# Mutating a nanobody against a Tox-MPTase4 domain-containing protein

The target is a Tox-MPTase4 domain-containing protein from Actinomycetes.

Target sequence: MDAAGYFHAWHANAARRGVAPDVVAEIVRRHAVTPASFQVLGRMAEIRDPDGKSFFLLPRGTSGGDARAAALCTYILNAGTGYGTKRVWRTDFPPTPYCAAEVTRIMRRQTANRWSYRRDVRFVDRNGGRLVATPNGILMGLGGNWIQRQFCRRAGTTWGDIFMVNMGTVADPAERLRRIVESGHAWYVDAAGRAVESGLDLDRVLHHEERHCRQWAARGYAGMLADYGRELVREYAFGAINRLEEDAGLADGGYKASIPW

Starting nanobody, numbered sequentially along the chain: QVQLQESGGGLVQAGGSLRLSCAASGTIRRIYIMGWYRQAPGKEREFVAAIELNGYTNYADSVKGRFTISRDNAKNTVYLQMNSLKPEDTAVYYCAVSTYYSSMFFSFAYWGQGTQVTVSS

Folding the sequences together gives this model.
């Protein structure tokens, strides 16, 4: 689909999701969104989740600047993240409104986390990993060398604006990312090293990980490492609740049992 | 520093039932995933069932409808109710759990020593 096609799909998505036309008009006016704004997506493979939301697989060699643009455009295009819309399980937070102010917040977060786009997009690509742009305006990645995998855990780890999923050794990270998106669920690696589909809603996980992206933006790289290190000591040595995980949503992140709606 | 103790294995006639238990002890705060695996003589270890902290379950196709996994989070114990047992279910059954330290650091997997289940024809 070309840039004009995605611009029209955006309006269709907004109508389908009940976004008022004046909200869309305000995004156009405030952020200068035109058909050309979606050009970066025309070079990417679109992957649909079970709700019909669009994720975009970044081609090998995609620049940090194009990755940043794709993440923002994917948020705009979808007219909603899906968080809190299914009403099966309680979410940790109310849904964030889709609006021009939220686009501004995402752009500011991207600026504060620009190191993630300048270095880590290239790092993931050069180490054999792959990335998708998500409806939350963040990147989700998979694969890479053993060093990167050592920093991933159970479901994954967020670095700046990039959520890296931990799936162990994967021959085809792009295909695995496609399966994750199409499942609409988080995945984990079991005790035997097998990839297993979790019952945890991917929309909830992505909301949780976007809140970690906000924590990185607010604290900076070194500040986030220091604060998270302190919370690890509190959690491991003293049994305290990790306050950064709590702020991101314990149930949404799978740290706590989900409660039915 | 998590220790796993399986129990409930034994000999049973085809069509019979057994209930396996696995209690986790030691210095643990949160067990995220608890599961059962099995290994028959001359075969590779295979997945049987797993249960997440939030109650979601996964089963191998060969046991769906016959086996039920459950957990008691207060006791850090996982159970496997095995009904309609077949001779091909004969194996050593292993409990495994996954804990994690944080979202930014490594999680840890721990294994039990196994309990023998033998299903006679």
């Amino acid at each position: 689909m070309d840039a004009a096609g995605y611009f029209h799909a955006w309006h269709a998505n907004a109508a389908r999701r009940g976004v008022a036309p004046d909200v869309v008009a305000e995004i156009v006016r405030r952020h200068a969104v035109t058909p050309a704004s979606f050009q970066v997506l025309g070079r990417m493979a679109e992957i649909r989740d079970p709700d019909g939301k669009s994720f975009f697989l970044l081609p090998r060699g995609t620049s940090g600047g194009d990755a940043r643009a794709a993440a923002l455009c994917t948020y705009i295009l979808n007219a909603g993240t899906g968080y809190g819309t299914k009403r099966v399980w309680r979410t940790d937070f109310p849904p964030t409104p889709y609006c021009a102010a939220e686009v501004t917040r995402i752009m500011r977060r991207q600026t504060a986390n620009r190191w993630s786009y300048r270095r880590d997009v290239r790092f993931v690509d050069r180490n054999g990993g792959r990335l998708v742009a998500t409806p939350n305006g963040i990147l989700m990645g998979l694969g890479g060398n053993w060093i990167q995998r050592q920093f991933c855990r159970r479901a994954g780890t967020t670095w700046g604006d990039i959520f890296m999923v931990n799936m162990g050794t994967v021959a085809d990270p792009a295909e695995r990312l496609r399966r994750i998106v199409e499942s609409g669920h988080a995945w984990y690696v079991d005790a035997a090293g097998r990839a297993v589909e979790s019952g945890l809603d991917l929309d909830r996980v992505l909301h949780h990980e976007e809140r970690h992206c906000r924590q990185w933006a607010a604290r900076g790289y070194a500040g986030m490492l220091a604060d998270y290190g302190r919370e690890l000591v509190r959690e491991y040595a003293f049994g305290a609740i990790n306050r950064l995980e709590e702020d991101a949503g314990l149930a949404d992140g799978g740290y706590k049992a989900s409660i039915p709606w | 520093q998590v220790q796993l103790q399986e129990s409930g294995g034994g000999l049973v006639q085809a069509g019979g039932s057994l209930r396996l238990s696995c209690a986790a002890s030691g210095t643990i705060r949160r067990i995220y995933i608890m599961g059962w695996y099995r290994q028959a003589p001359g075969k590779e270890r295979e997945f049987v069932a797993a249960i997440e902290l939030n109650g979601y379950t996964n089963y191998a196709d060969s046991v769906k409808g016959r086996f039920t996994i459950s957990r008691d989070n207060a006791k850090n114990t996982v159970y496997l109710q095995m009904n309609s047992l077949k001779p091909e279910d004969t194996a050593v059954y292993y409990c495994a759990v996954s804990t994690y330290y944080s979202s930014m650091f490594f999680s840890f997997a721990y294994w039990g020593q196994g309990t023998q289940v033998t299903v006679s024809s």

None of these binders has been made or assayed; all structures and binding effects are predictions.

## Design 1

Problem: The parent is the best design so far, initially the starting nanobody. How does it respond to p.Asn54Trp in CDR2 plus p.Tyr101Lys, p.Ser103Asp and p.Met104Leu in CDR3?

Solution: The design ranks far lower, with no reliable pose, so the parent stays. In the parent, binder Asn54 rests against target Ala257, Tyr101 against target Tyr236, and Met104 against target Thr157 and Tyr228. Binder Ser103 hydrogen-bonds to target Glu245, which an aspartate might repel, although no mutation is tested alone.

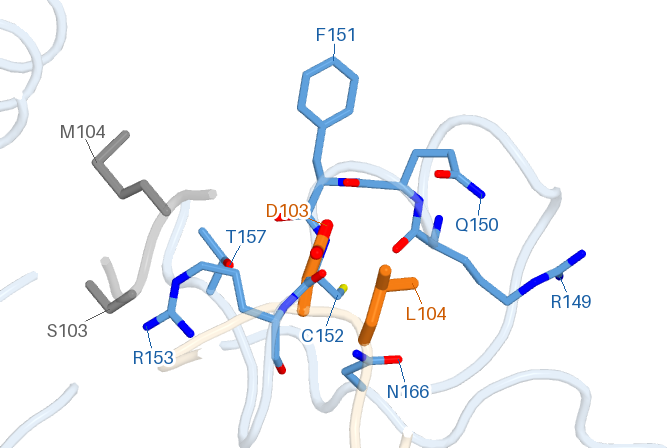
Mutations p.Met104Leu and p.Ser103Asp on the parent's pose, with old side chains gray, new ones orange and target residues, including Arg153 and Thr157, blue. These views use one predicted model apiece and draw its polar contacts as dashes; the description keeps to bonds found in a majority of the models.

## Design 2

Problem: What follows from p.Glu52Tyr in CDR2 with p.Tyr100Arg in CDR3?

Solution: Predicted affinity decreases sharply, and no dependable pose emerges. The parent's Glu52 hydrogen-bonds to target Ser198 and the Gly199 backbone, an arrangement a bulky ring may not reproduce. Its Tyr100 lies against target Arg154 and Tyr255, where another arginine could bring like charges together.

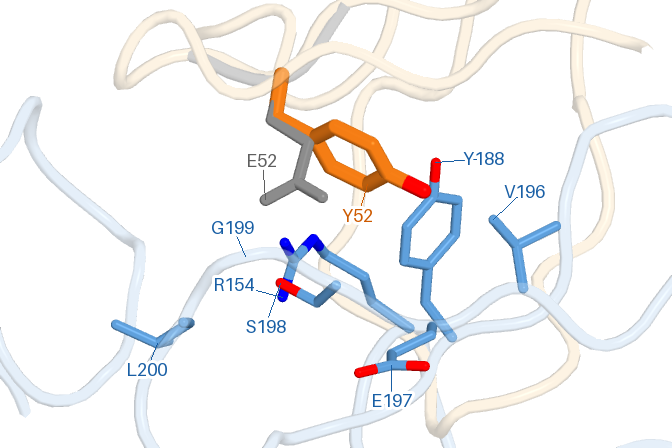
Mutation p.Glu52Tyr on the parent's pose, near target Tyr188, Ser198 and Gly199.

## Design 3

Problem: How do p.Tyr56Leu in CDR2 and p.Ala96Met in CDR3 fare?

Solution: The pair is predicted to be severely damaging, leaving the pose unresolved. The parent's Tyr56 packs against target Trp89 and Gly199 and hydrogen-bonds to both, which leucine's side chain cannot do. Binder Ala96 only grazes target Ala191, and methionine may not fit there.

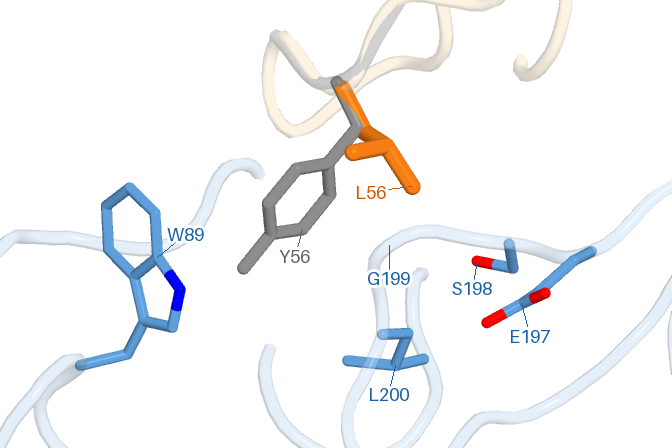
Mutation p.Tyr56Leu on the parent's pose, near target Trp89 and Gly199.

## Design 4

Problem: What happens with p.Tyr56Ile in CDR2 and p.Tyr100Val, p.Tyr101Arg and p.Met104Tyr in CDR3?

Solution: This design ranks far below the parent and cannot be placed reliably. The binder gives up tyrosines that contact target Trp89, Tyr255 and Tyr236, while a rigid ring replaces the flexible methionine beside target Tyr228. Lost aromatic packing is a plausible cause, but the effects cannot be separated.

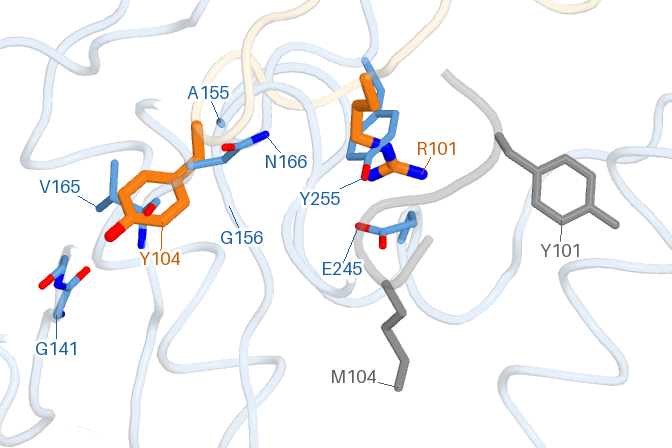
Mutations p.Met104Tyr and p.Tyr101Arg on the parent's pose, with target Ala155, Glu245 and Tyr255.

## Design 5

Problem: What is the effect of p.Tyr56Asn in CDR2 with p.Met104Val in CDR3?

Solution: Predicted affinity decreases steeply, with no trustworthy pose. Asparagine can hydrogen-bond, but it lacks the reach and flat ring that binder Tyr56 offers target Trp89. Valine may likewise be too short to replace binder Met104 against target Thr157 and Tyr228.

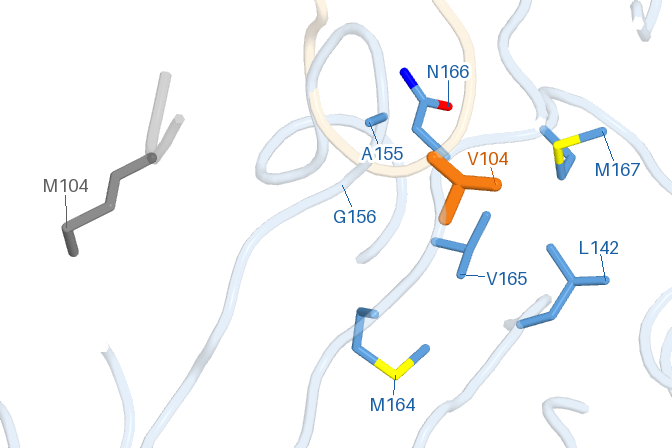
Mutation p.Met104Val on the parent's pose, near target Ala155, Gly156 and Val165.

## Design 6

Problem: Where do p.Asn54His in CDR2 and p.Tyr100Val, p.Ser103Val and p.Phe105Trp in CDR3 leave the design?

Solution: It ranks much lower, and its position on the target is uncertain. Binder Val103 lacks the hydroxyl that bonds to target Glu245, and Val100 lacks the ring that meets target Tyr255. Binder positions 54 and 105, beside target Ala257 and Leu232 in the parent, both grow. Any of these could contribute.

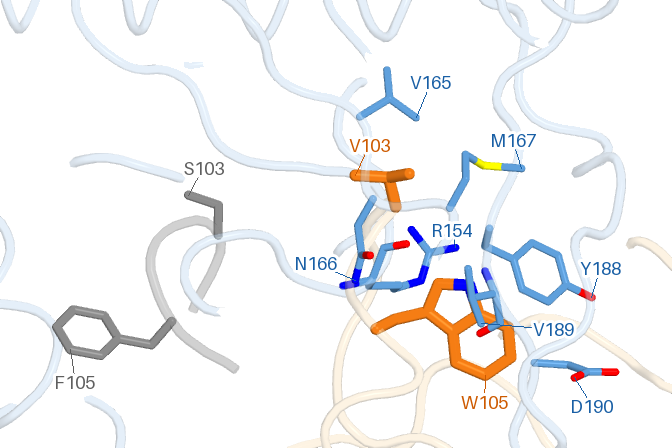
Mutations p.Ser103Val and p.Phe105Trp on the parent's pose, with target Arg154, Val165 and Tyr188.

## Design 7

Problem: How does the parent respond to p.Arg30Lys in CDR1, p.Asn54Tyr and p.Tyr56Val in CDR2, and p.Phe105Ser in CDR3?

Solution: The set is predicted to be highly damaging and yields no credible pose. Lysine keeps the charge of binder Arg30 but may miss its hydrogen bond to the target Tyr255 backbone. The binder also loses the rings facing target Trp89 and Leu232, and adds bulk at position 54, near target Ala257.

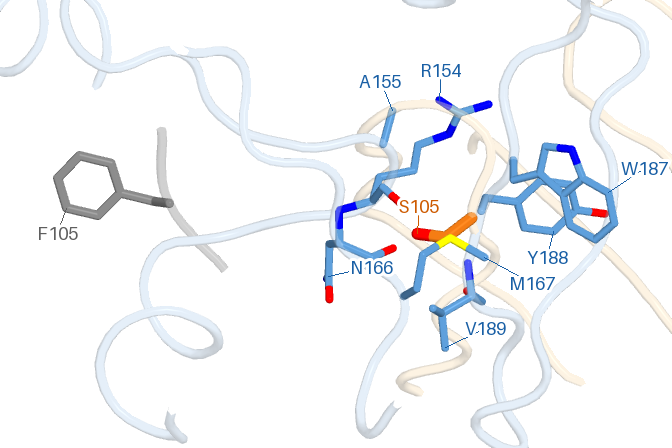
Mutation p.Phe105Ser on the parent's pose, near target Arg154, Trp187 and Tyr188.

## Design 8

Problem: What do p.Ala50Met and p.Glu52Val, both in CDR2, do?

Solution: Predicted affinity decreases greatly, without a reliable pose, so the starting nanobody remains the parent. Valine cannot make the side-chain hydrogen bonds of binder Glu52 to target Ser198 and Gly199. Binder Ala50 just brushes target Tyr188, where methionine could cause crowding.

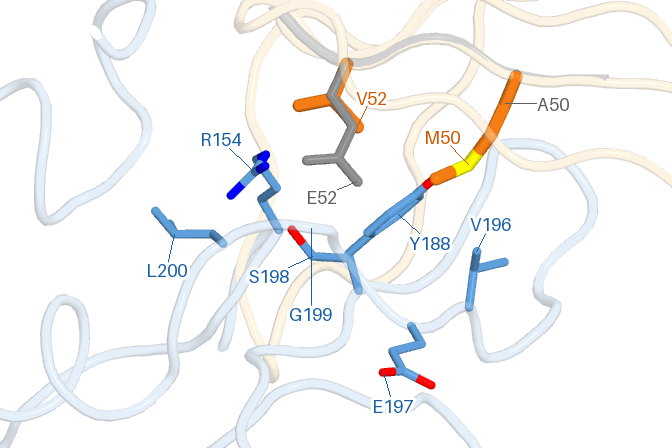
Mutations p.Glu52Val and p.Ala50Met on the parent's pose, near target Tyr188, Val196 and Ser198.

## Design 9

Problem: What comes of p.Tyr32Phe in CDR1 with p.Ser102Gly, p.Ser103Phe and p.Met104Trp in CDR3?

Solution: The design ranks higher and becomes the parent. Binder Trp104 keeps methionine's contacts with target Thr157 and Tyr228, adds packing on target Trp159 and hydrogen-bonds to Thr157. Binder Phe103 trades serine's hydrogen bonds to target Glu245 and Tyr255 for packing on Tyr228.

Binder residue 32 moves from target Gly254 and Tyr255 to Tyr188, while Gly102, like the serine before it, makes only light contact. Large rings seem to suit the target's aromatic Trp159 and Tyr228, though the gain belongs to the whole set.

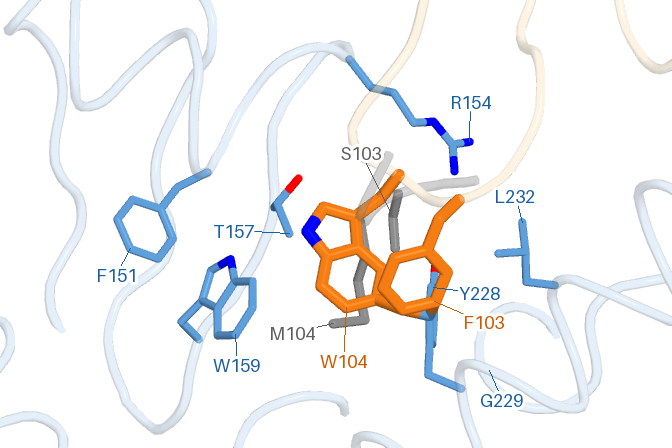
Mutations p.Met104Trp and p.Ser103Phe, with target Thr157, Trp159 and Tyr228.

## Design 10

Problem: How do p.Ala50Phe in CDR2 and p.Phe103Val in CDR3 affect this parent?

Solution: They are predicted to be strongly damaging and are dropped. Binder Phe50 packs against target Tyr188 and Val196, but the pose shifts. Binder residue 103 leaves target Tyr228 for Phe163, His208 and Glu209. Binder Phe106 gains target Arg153, while Tyr100 loses target Tyr255. The new contacts may reflect displacement rather than a better fit.

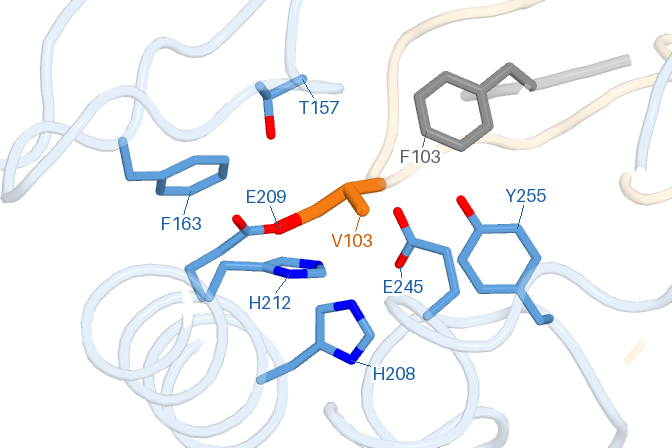
Mutation p.Phe103Val, with the parent laid onto the new pose, near target Phe163, His208 and Glu209.

## Design 11

Problem: What results from p.Glu52Ser in CDR2 with p.Ser98Glu in CDR3?

Solution: The design ranks far lower, and no convincing pose is found. Serine is polar but may be too short to bridge target Ser198 and Gly199 as binder Glu52 does. Binder Ser98 lightly touches target Asp190 and Ala191, so a glutamate there could be repelled by the aspartate.

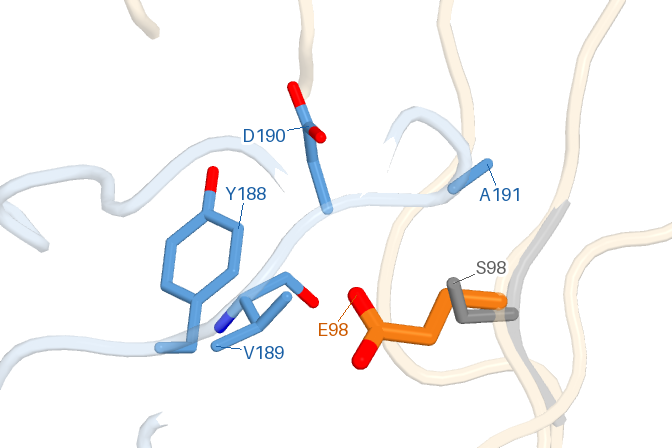
Mutation p.Ser98Glu on the parent's pose, near target Asp190 and Ala191.

## Design 12

Problem: How do p.Ile33Leu in CDR1, p.Asn54Gln and p.Tyr56Val in CDR2, and p.Phe105Trp in CDR3 fare together?

Solution: Predicted affinity decreases, and the parent is kept. Binder Leu33 adds target Asp190 to its Tyr188 contact, while Gln54 and Trp105 go from glancing contacts to packing on target Ala257 and Tyr228, respectively. However, binder Val56 retains only target Gly199, losing tyrosine's packing and hydrogen bond with Trp89. That loss may outweigh the additions.

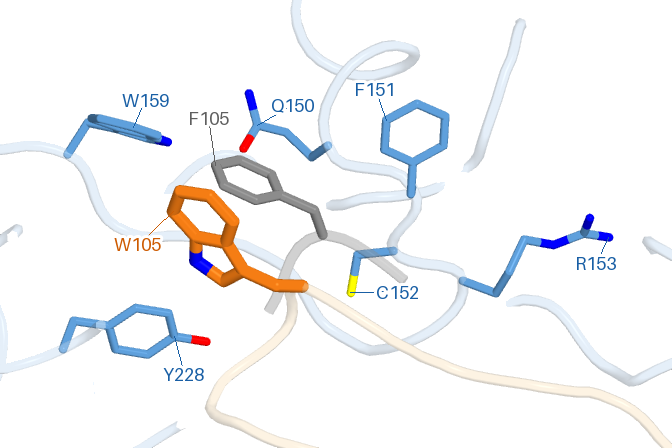
Mutation p.Phe105Trp, with target Arg153, Trp159 and Tyr228.

## Design 13

Problem: What is the effect of p.Phe103Met and p.Phe106Leu in CDR3?

Solution: The pair is predicted to be tolerated, ranking about level with the parent, which stays. Binder Met103 still packs against target Tyr228 and also reaches His212, suggesting that a long hydrophobic side chain can stand in for the ring. Binder Leu106 has no persistent contact, but Phe106 only skims target Arg153 and Arg154, so there seems little to lose.

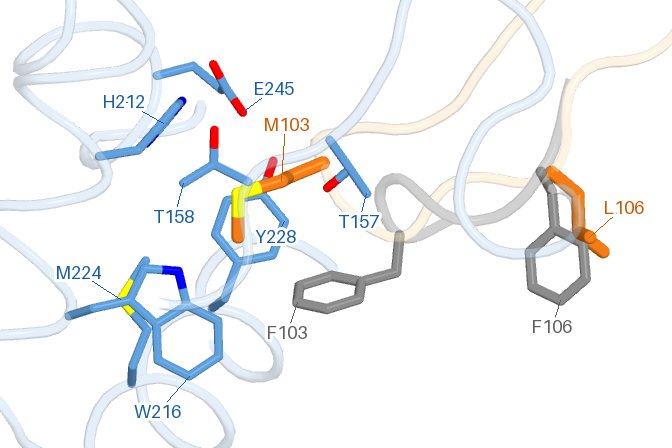
Mutations p.Phe103Met and p.Phe106Leu, with the parent laid onto the new pose, near target His212, Trp216 and Tyr228.

## Design 14

Problem: What follows from p.Ile33Thr in CDR1 with p.Ala109Tyr in CDR3?

Solution: Predicted affinity increases, and both mutations are carried forward. Binder Ala109 touches only target Ala191, whereas Tyr109 also packs against target Arg153 and Asp190 and hydrogen-bonds to the Val189 backbone. A ring with a polar tip plausibly suits this partly charged surface. Binder Thr33 keeps isoleucine's contact with target Tyr188, and Asn54 gains target Trp89. Neither mutation's share is isolated.

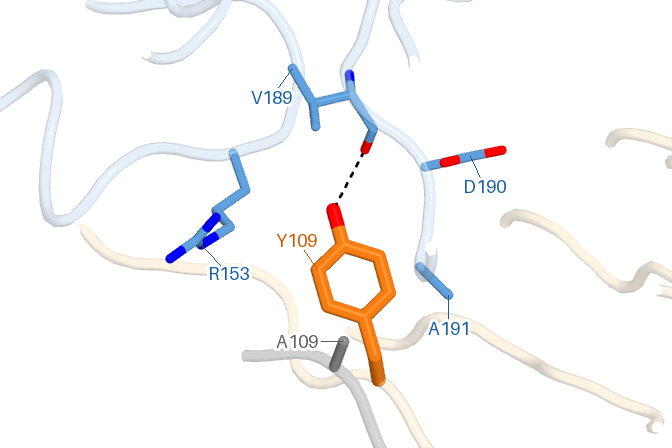
Mutation p.Ala109Tyr, with target Arg153, Val189, Asp190 and Ala191.

## Design 15

Problem: How does this parent respond to p.Phe105Leu and p.Tyr109Trp in CDR3?

Solution: Predicted affinity is essentially unchanged, so the parent stays. Binder Trp109 preserves the hydrogen bond to the target Val189 backbone and the packing on Asp190 and Ala191, exchanging Arg153 for Tyr188. Either hydrogen-bonding ring appears to serve. Binder residue 105 touches only lightly before and after. Elsewhere, binder Phe32 and Tyr37 gain target Gly254 and Ala191, respectively, while Thr33 loses target Tyr188.

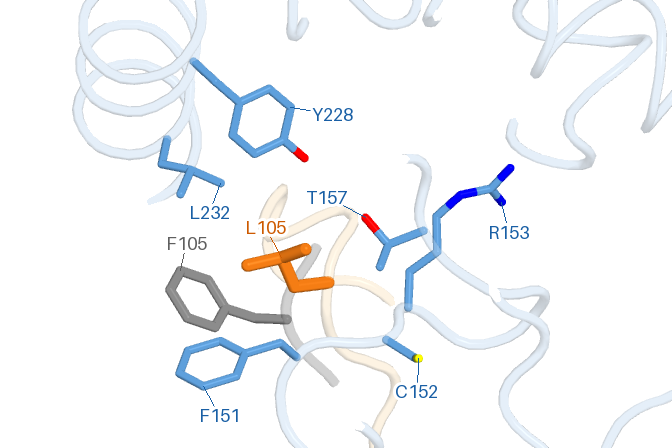
Mutation p.Phe105Leu, with target Arg153, Thr157, Tyr228 and Leu232.

## Design 16

Problem: What do p.Tyr100Thr and p.Ser107Met in CDR3 do?

Solution: They are predicted to be advantageous and are kept. Binder Thr100 packs against target Tyr255 just as tyrosine does, so the ring appears dispensable in this parent. Binder Ser107 grazes target Arg153 and Arg154, and Met107 is similarly peripheral, near target Arg154, Ala155 and Val189. These contacts do not explain the gain.

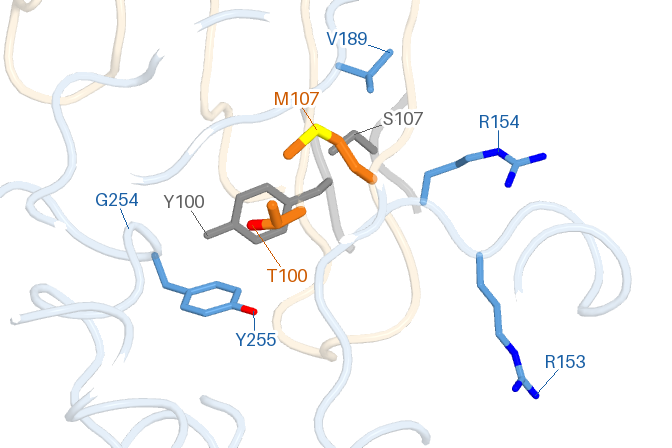
Mutations p.Tyr100Thr and p.Ser107Met, with target Arg154, Val189 and Tyr255.

## What the predictions favor

Design 16 is the best overall, ranking far above the start with a confidently modelled interface. It carries p.Tyr32Phe, p.Ile33Thr, p.Tyr100Thr, p.Ser102Gly, p.Ser103Phe, p.Met104Trp, p.Ser107Met and p.Ala109Tyr.

Its sequence is: QVQLQESGGGLVQAGGSLRLSCAASGTIRRIFTMGWYRQAPGKEREFVAAIELNGYTNYADSVKGRFTISRDNAKNTVYLQMNSLKPEDTAVYYCAVSTTYGFWFFMFYYWGQGTQVTVSS

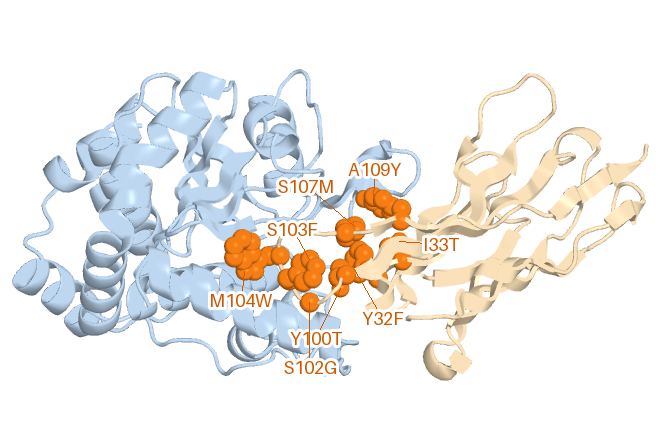
The final complex, with the target pale blue, the binder pale orange and side chains that differ from the start as orange spheres.

In CDR3, the predictions favor tryptophan at 104, packed against target Thr157, Trp159, Trp216 and Tyr228, with phenylalanine or methionine at 103. Binder position 109 suits tyrosine or tryptophan, bonded to the target Val189 backbone. Threonine suffices at 100, against target Tyr255.

In CDR2, they favor keeping Glu52 and Tyr56 beside target Ser198 and Gly199, and Asn54, which ends up hydrogen-bonded to target Ser258. In CDR1, Phe32 and Thr33 cover target Tyr188, and Arg30 forms a salt bridge with target Glu235. Binder framework residues Tyr37, Phe47 and Trp111 meet target Asp190, Arg194 and Ala191, respectively.

The predictions argue against replacing binder residues 52, 54 or 56, enlarging Ala50, putting valine at 103, or placing acidic side chains near target Asp190 or Glu245. Each warning comes from combined mutations, so it applies less firmly to any single one.